# Designing a nanobody against a Gemmataceae response regulator

The target is a response regulator from Gemmataceae, possibly a single domain of it.

Target sequence: MARVLLIDDDPQIRTVCRLLLQCAGFTVTEASNGEEGLRVFGDQPAEVVLCDVFMPGQDGLELIRQLHRQFPEVRIIAMSGGAFAGSMDLLPVARRLGAAAILHKPFQVSEVLETIRRVLDTSTASR

Starting nanobody, numbered sequentially: QVKLQQSGGGLVQPGGSLRLSCAASESILGFLAVGWYRQAPGNQRELVATIVAEDFINYADSVKGRFTISRDNAKNTVYLQMNNLEPGDTAVYYCNLKLLLGRFTVLEYWGQGTQVTVSS

The predicted pose of the binder on its target:
């Protein structure tokens, strides 16, 4: 079953998403920031990375850029949201940096599963 | 406080069938996941089948095509239909419920366990 790396500085969001993904049959690794995310990815590479772009210091966009450059086959799902998302939309930038999909917070837990399945399906289609 | 009452299980020959039931004592609202885990002696508890976020179903690779998870919302009950049983399916089966209250609170409940034995 696929591995998902979950990168978000909110431990409550990480816990809910981890439990959701584990129950759906994914192996999950976690990080609370971009630097930890790169280290965890190096130790246990993932097929999908779920990354919040609004982490402190805007590490999420830099993380997406670094992961895409170093690991172009990884599927990156960029998350943004909360109270700040309405005044600054970083998701088009995340797509240009290599994100395969986006999720707007607040999202329903079912949207996480749907998005992950979609990005994994497109990576395995026809070939 | 939700209580999970399991029923079913027992001794069966290879190729046989069993149906497990798990009834919740209260209405289930906003569940994150509900399903079945199993534990053979000396092994860690492993996921067997789950319903996630109301409508996503996941099966362990070892049971795909043989086991079917289902639920009856009116009875607050989850079922595991186990067909074409193999000796490797011998284990104690546990139902598990994770409720999501609001955005961040997860409450977890386990049933008491039901022995399934597949003889050779």
């Amino acid at each position: 079953m696929a591995r998902v790396l979950l990168i978000d500085d909110d431990p409550q969001i990480r816990t809910v998403c981890r439990l959701l993904l584990q129950c759906a049959g994914f192996t999950v690794t976690e990080a609370s920031n971009g630097e930890e995310g790169l280290r965890v990815f190096g130790d246990q590479p993932a097929e999908v990375v779920l990354c919040d772009v609004f982490m402190p210091g805007q590490d999420g966009l830099e993380l997406i850029r670094q992961l895409h450059r170093q690991f172009p086959e990884v599927r990156i799902i960029a998350m943004s949201g909360g109270a700040f998302a309405g005044s600054m939309d970083l998701l088009p930038v995340a797509r240009r940096l290599g994100a395969a999909a986006i999720l707007h917070k607040p999202f329903q837990v079912s949207e996480v599963l749907e998005t992950i399945r979609r990005v994994l399906d497109t990576s395995t289609a026809s070939r | 406080q939700v209580k999970l009452q399991q029923s079913g299980g027992g001794l069966v020959q290879p190729g046989g069938s069993l149906r497990l039931s798990c009834a919740a004592s209260e209405s289930i609202l906003g569940f994150l996941a509900v399903g079945w885990y199993r534990q053979a002696p000396g092994n860690q508890r492993e996921l067997v089948a789950t319903i996630v976020a109301e409508d996503f179903i996941n099966y362990a690779d070892s049971v795909k095509g043989r086991f079917t998870i289902s639920r009856d919302n009116a009875k607050n009950t989850v079922y595991l239909q186990m067909n074409n049983l193999e000796p490797g399916d011998t284990a104690v089966y546990y139902c598990n419920l994770k409720l999501l209250l609001g955005r961040f609170t997860v409450l977890e409940y386990w049933g008491q366990g039901t022995q399934v034995t597949v003889s050779s």

Every structure and binding effect described here is computed, not measured.

## CDR2 around the target's Cys23

The binder's Val52 rests against the target's Leu20, Cys23, Ala24 and Leu113. What happens with phenylalanine in place of Val52? Predicted affinity falls sharply, and no reliable pose emerges. The ring is probably too large for this enclosed spot.

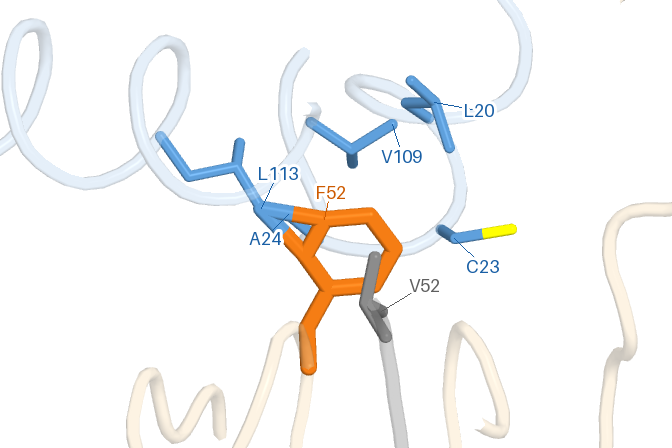
Phenylalanine in place of Val52 near Leu20, Cys23 and Leu113, with the old side chain gray, the new one orange and target residues blue. Only one of the repeated predictions is pictured each time, with dashes for its possible hydrogen bonds; the text counts only contacts that most of the models share.

Thr50 hydrogen-bonds to the backbone of the target's Cys23. How does lysine in place of Thr50 fare? It scores far below the starting design, with no dependable pose. A long, charged chain seems a poor substitute for a short hydroxyl-bearing one.

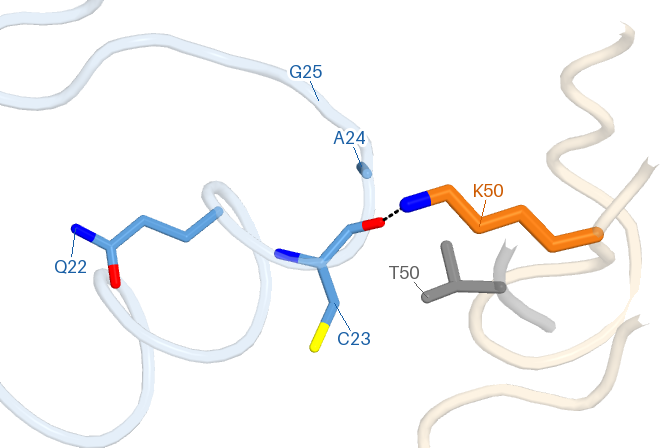
Lysine in place of Thr50, near the target's Gln22, Cys23 and Ala24.

## CDR3 and the neighboring loops

What about leucine in place of Val106, which touches the target's Leu19? Computed binding goes down, and the pose becomes uncertain. Both residues are hydrophobic, so size or branching may matter.

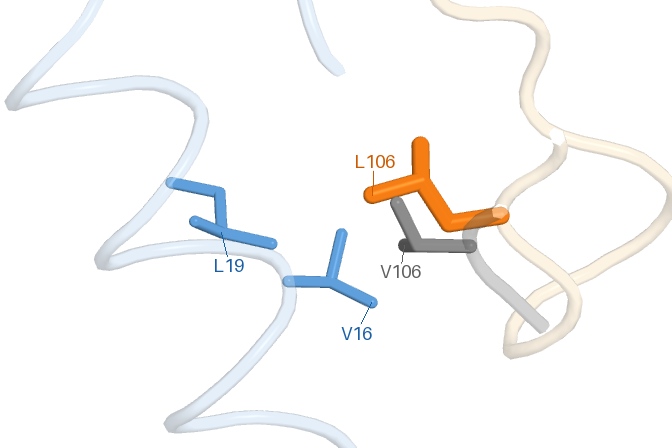
Leucine in place of Val106, beside the target's Val16 and Leu19.

Arg103 grazes the target's Val16 and Pro106, while Phe104 lies against its Gln12 and Ile13. What comes of glycine in place of Arg103 together with tyrosine in place of Phe104? Predicted affinity rises, and the pair becomes part of the running best. Gly103 brushes Gln12, and Tyr104 adds Val16 to the ring's contacts. Glycine's flexibility may help the ring settle, but this trial cannot apportion the credit.

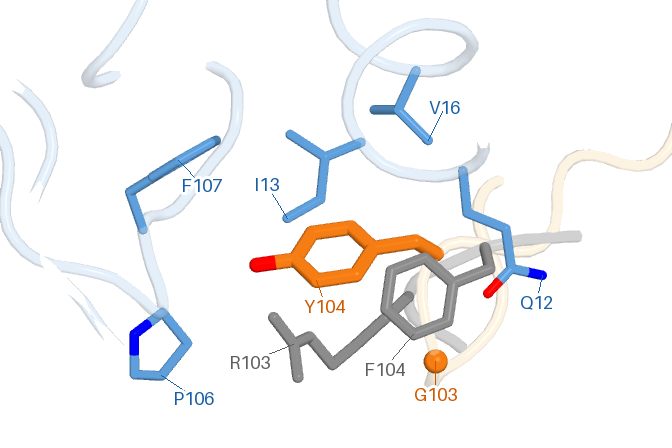
Glycine in place of Arg103 and tyrosine in place of Phe104, near the target's Gln12, Ile13 and Val16.

In CDR2, Phe56 covers the target's Ala24, Leu113 and Arg117. How do arginine in place of Phe56 and threonine in place of the new Tyr104 perform together? The calculation strongly disfavors them and finds no trustworthy pose. Two aromatic surfaces vanish, and a positive charge may land near Arg117; either mutation could be responsible.

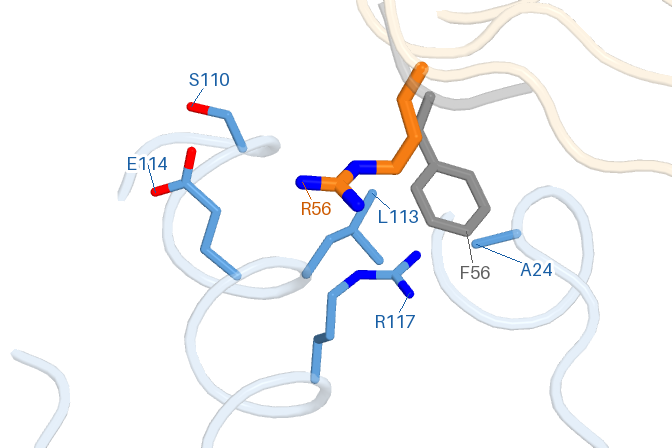
Arginine in place of Phe56, near the target's Ala24, Leu113 and Arg117.

Val34, in CDR1, has no lasting contact with the target. Does leucine in place of Val34 matter? The mutation is predicted to be deleterious. Leu34 makes no steady contact either, so the cause may lie in the nanobody's own packing.

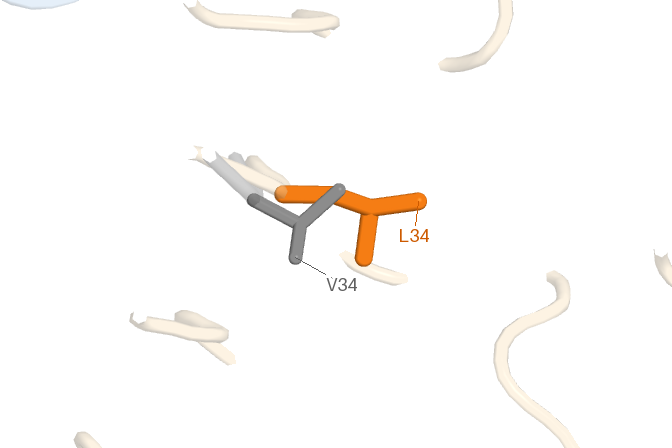
Leucine in place of Val34, with no target residue close enough to draw.

Back in CDR3, Leu100 meets the target's Val16, and Gly103 skims its Gln12. What follows from glutamine in place of Leu100 plus aspartate in place of Gly103? Computed binding drops steeply. Gln100 meets Val109, and Asp103 lightly touches the target's Pro106, Phe107 and Val109. Tyr104 gains Phe107, but the binder's Ala33 and Ala53 lose Cys23 and Ser110, respectively. Polar groups probably suit this hydrophobic surface poorly, though their separate effects are unknown.

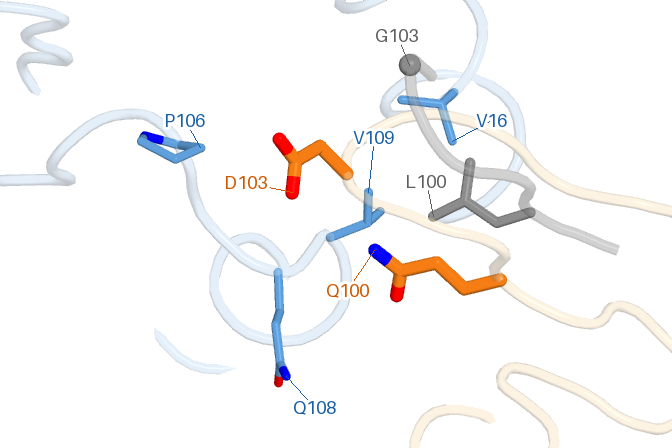
Glutamine in place of Leu100 and aspartate in place of Gly103, near the target's Val16, Pro106 and Val109.

## The Ser110 side and the rim

Ala53, in CDR2, sits against the target's Ser110. What does isoleucine in place of Ala53 do? It scores above the running best and is carried forward. Ile53 still touches Ser110, now joined by the binder's Glu54, while Leu32 and Lys98 pick up the target's Leu19. Meanwhile Leu32 loses Val109, and Val52 loses Leu20 and Leu113. The larger side chain may seat the binder better, although these mixed changes offer no simple explanation.

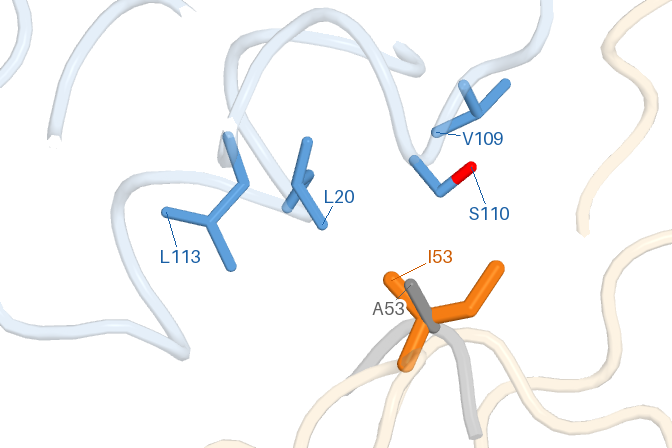
Isoleucine in place of Ala53, near the target's Val109, Ser110 and Leu113.

Thr105, in CDR3, only brushes the target's Gln12. Would glutamate in place of Thr105 make a difference? Predicted affinity is about the same, and threonine stays. Glu105 touches Gln12 just as lightly, presumably leaving its charge in solvent.

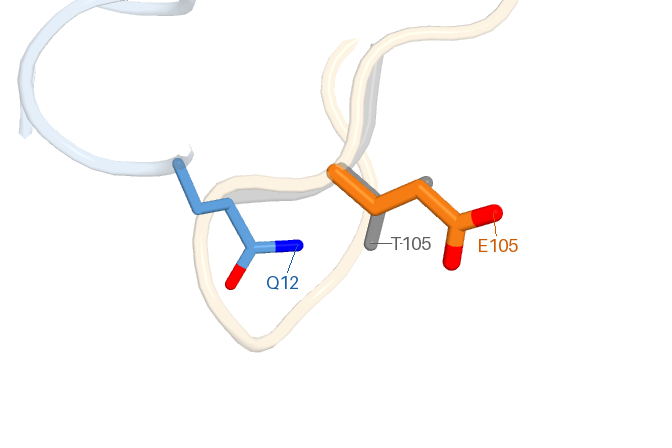
Glutamate in place of Thr105, beside the target's Gln12.

And threonine in place of Leu29, a CDR1 residue with no steady target contact? The mutation is predicted to be neutral and is not kept. Thr29 also stays clear, which likely explains the indifference.

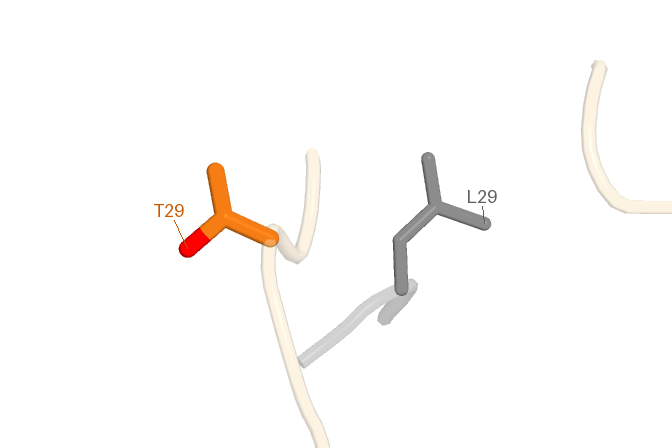
Threonine in place of Leu29, with the old binder overlaid on the new pose and no target residue nearby.

With Ile53 present, how does leucine in place of Val34, still off the interface, fare? It scores below the running best. Leu34 stays out of contact, but Leu32 trades the target's Leu19 for Val109, Ile53 gains Leu20 and Val109, and Glu54 leaves Ser110. The extra bulk may disturb the loops from within.

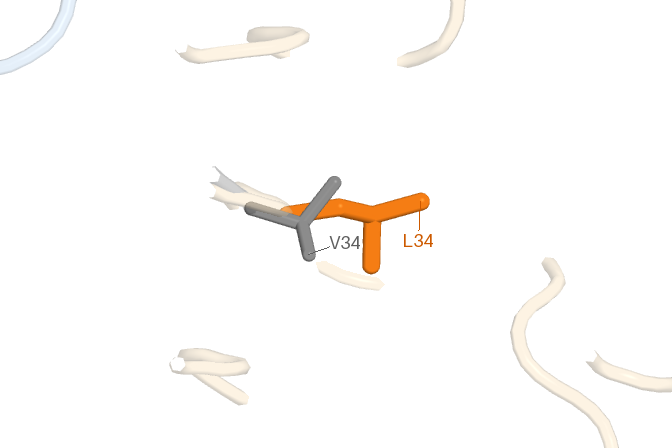
Leucine in place of Val34, with no target residue in drawing range.

Gly30, also in CDR1, has no consistent partner on the target. What changes with asparagine in place of Gly30? Computed binding holds roughly level, so glycine remains. Asn30 finds no partner either, and the loop apparently has room for it.

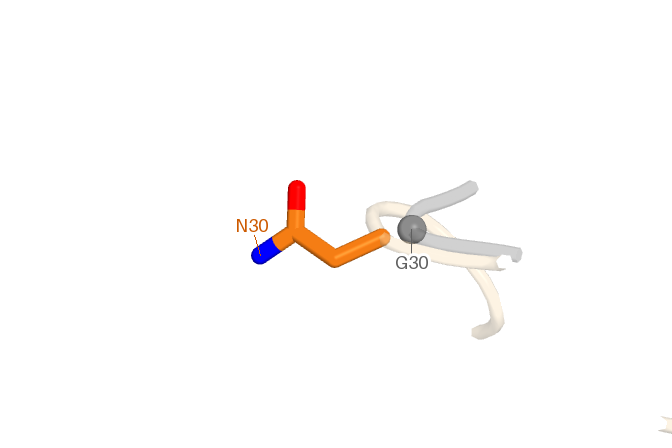
Asparagine in place of Gly30, with no target residue near enough to show.

## The contacts of Asn58 and Tyr104

In CDR2, Asn58 hydrogen-bonds to the target's Cys23 backbone and touches its Ala24. Can leucine in place of Asn58 serve? Predicted affinity falls a long way, with no convincing pose. Leucine is similar in size but its side chain cannot hydrogen-bond, which probably accounts for the loss.

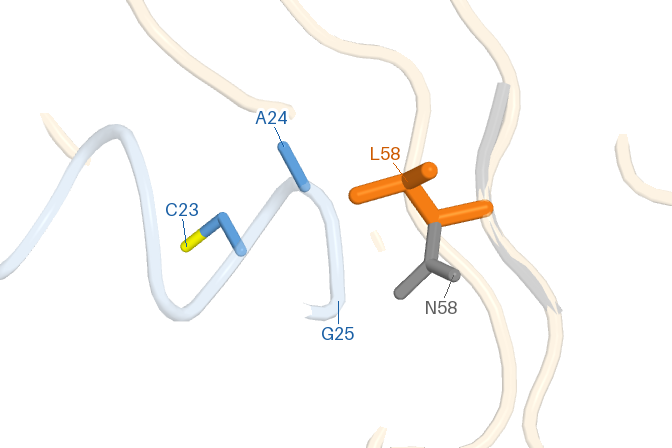
Leucine in place of Asn58, overlaid on the earlier design's pose near the target's Cys23, Ala24 and Gly25.

In the running best, Tyr104 contacts the target's Gln12, Ile13, Val16, Phe107 and Val109, and hydrogen-bonds to the Phe107 backbone. What is the effect of methionine in place of Tyr104? The calculation disfavors it. Met104 keeps Gln12, Val16 and Val109 and forms a backbone hydrogen bond to Gln12, but loses Ile13 and both links to Phe107. A flexible chain apparently cannot replace the ring and its hydroxyl.

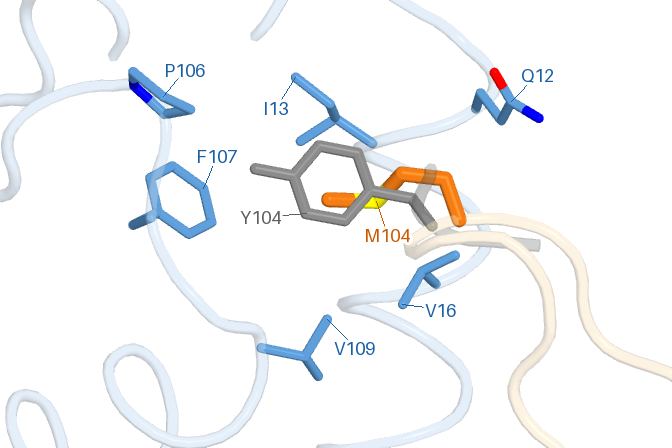
Methionine in place of Tyr104, near the target's Gln12, Ile13, Val16 and Phe107.

How about phenylalanine in place of Asn58, the partner of the target's Cys23 and Ala24? Computed binding goes far down, and no pose can be trusted. Like leucine, phenylalanine lacks a polar group, suggesting that the hydrogen bond matters more than hydrophobic bulk.

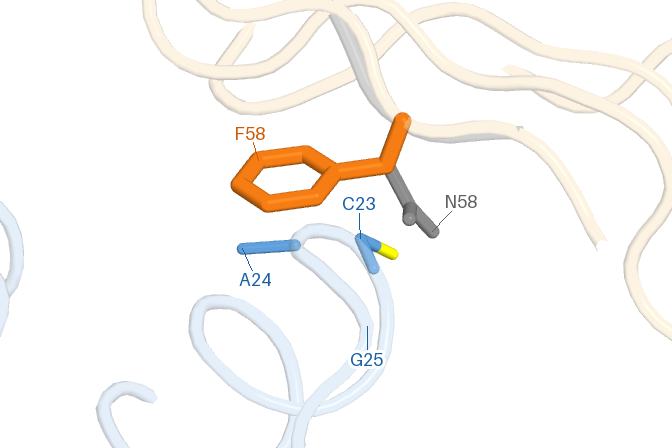
Phenylalanine in place of Asn58, overlaid on the earlier design's pose near the target's Cys23, Ala24 and Gly25.

## What the target wants

The best design carries Ile53, Gly103 and Tyr104. It scores far above the start, and its interface is predicted with confidence.

Final sequence: QVKLQQSGGGLVQPGGSLRLSCAASESILGFLAVGWYRQAPGNQRELVATIVIEDFINYADSVKGRFTISRDNAKNTVYLQMNNLEPGDTAVYYCNLKLLLGGYTVLEYWGQGTQVTVSS

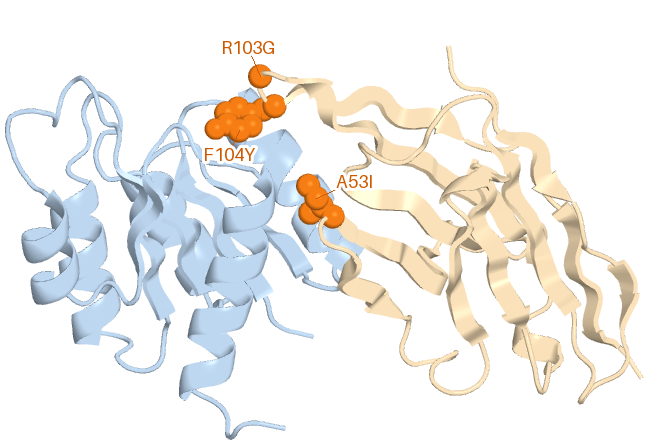
The whole complex, with the target pale blue, the binder pale orange and the side chains that differ from the start as orange spheres.

Around the target's Cys23, the predictions favor short hydrogen-bonding side chains at binder positions 50 and 58, with a compact valine at 52. Beside Ser110, they prefer isoleucine to alanine at 53. In CDR3, they favor tyrosine at 104, reaching between Ile13 and Phe107, paired with glycine at 103, and valine at 106 against Val16 and Leu19. Hydrophobic Phe56 and Leu100 also appear worth keeping, though each was changed only as part of a pair.

Binder positions 29, 30 and 105 tolerate the mutations tried, without predicted gain. The calculations argue against extra bulk at 34, 52 or 106, lysine at 50, nonpolar side chains at 58, polar ones at 100 and 103 together, and removing the ring at 104.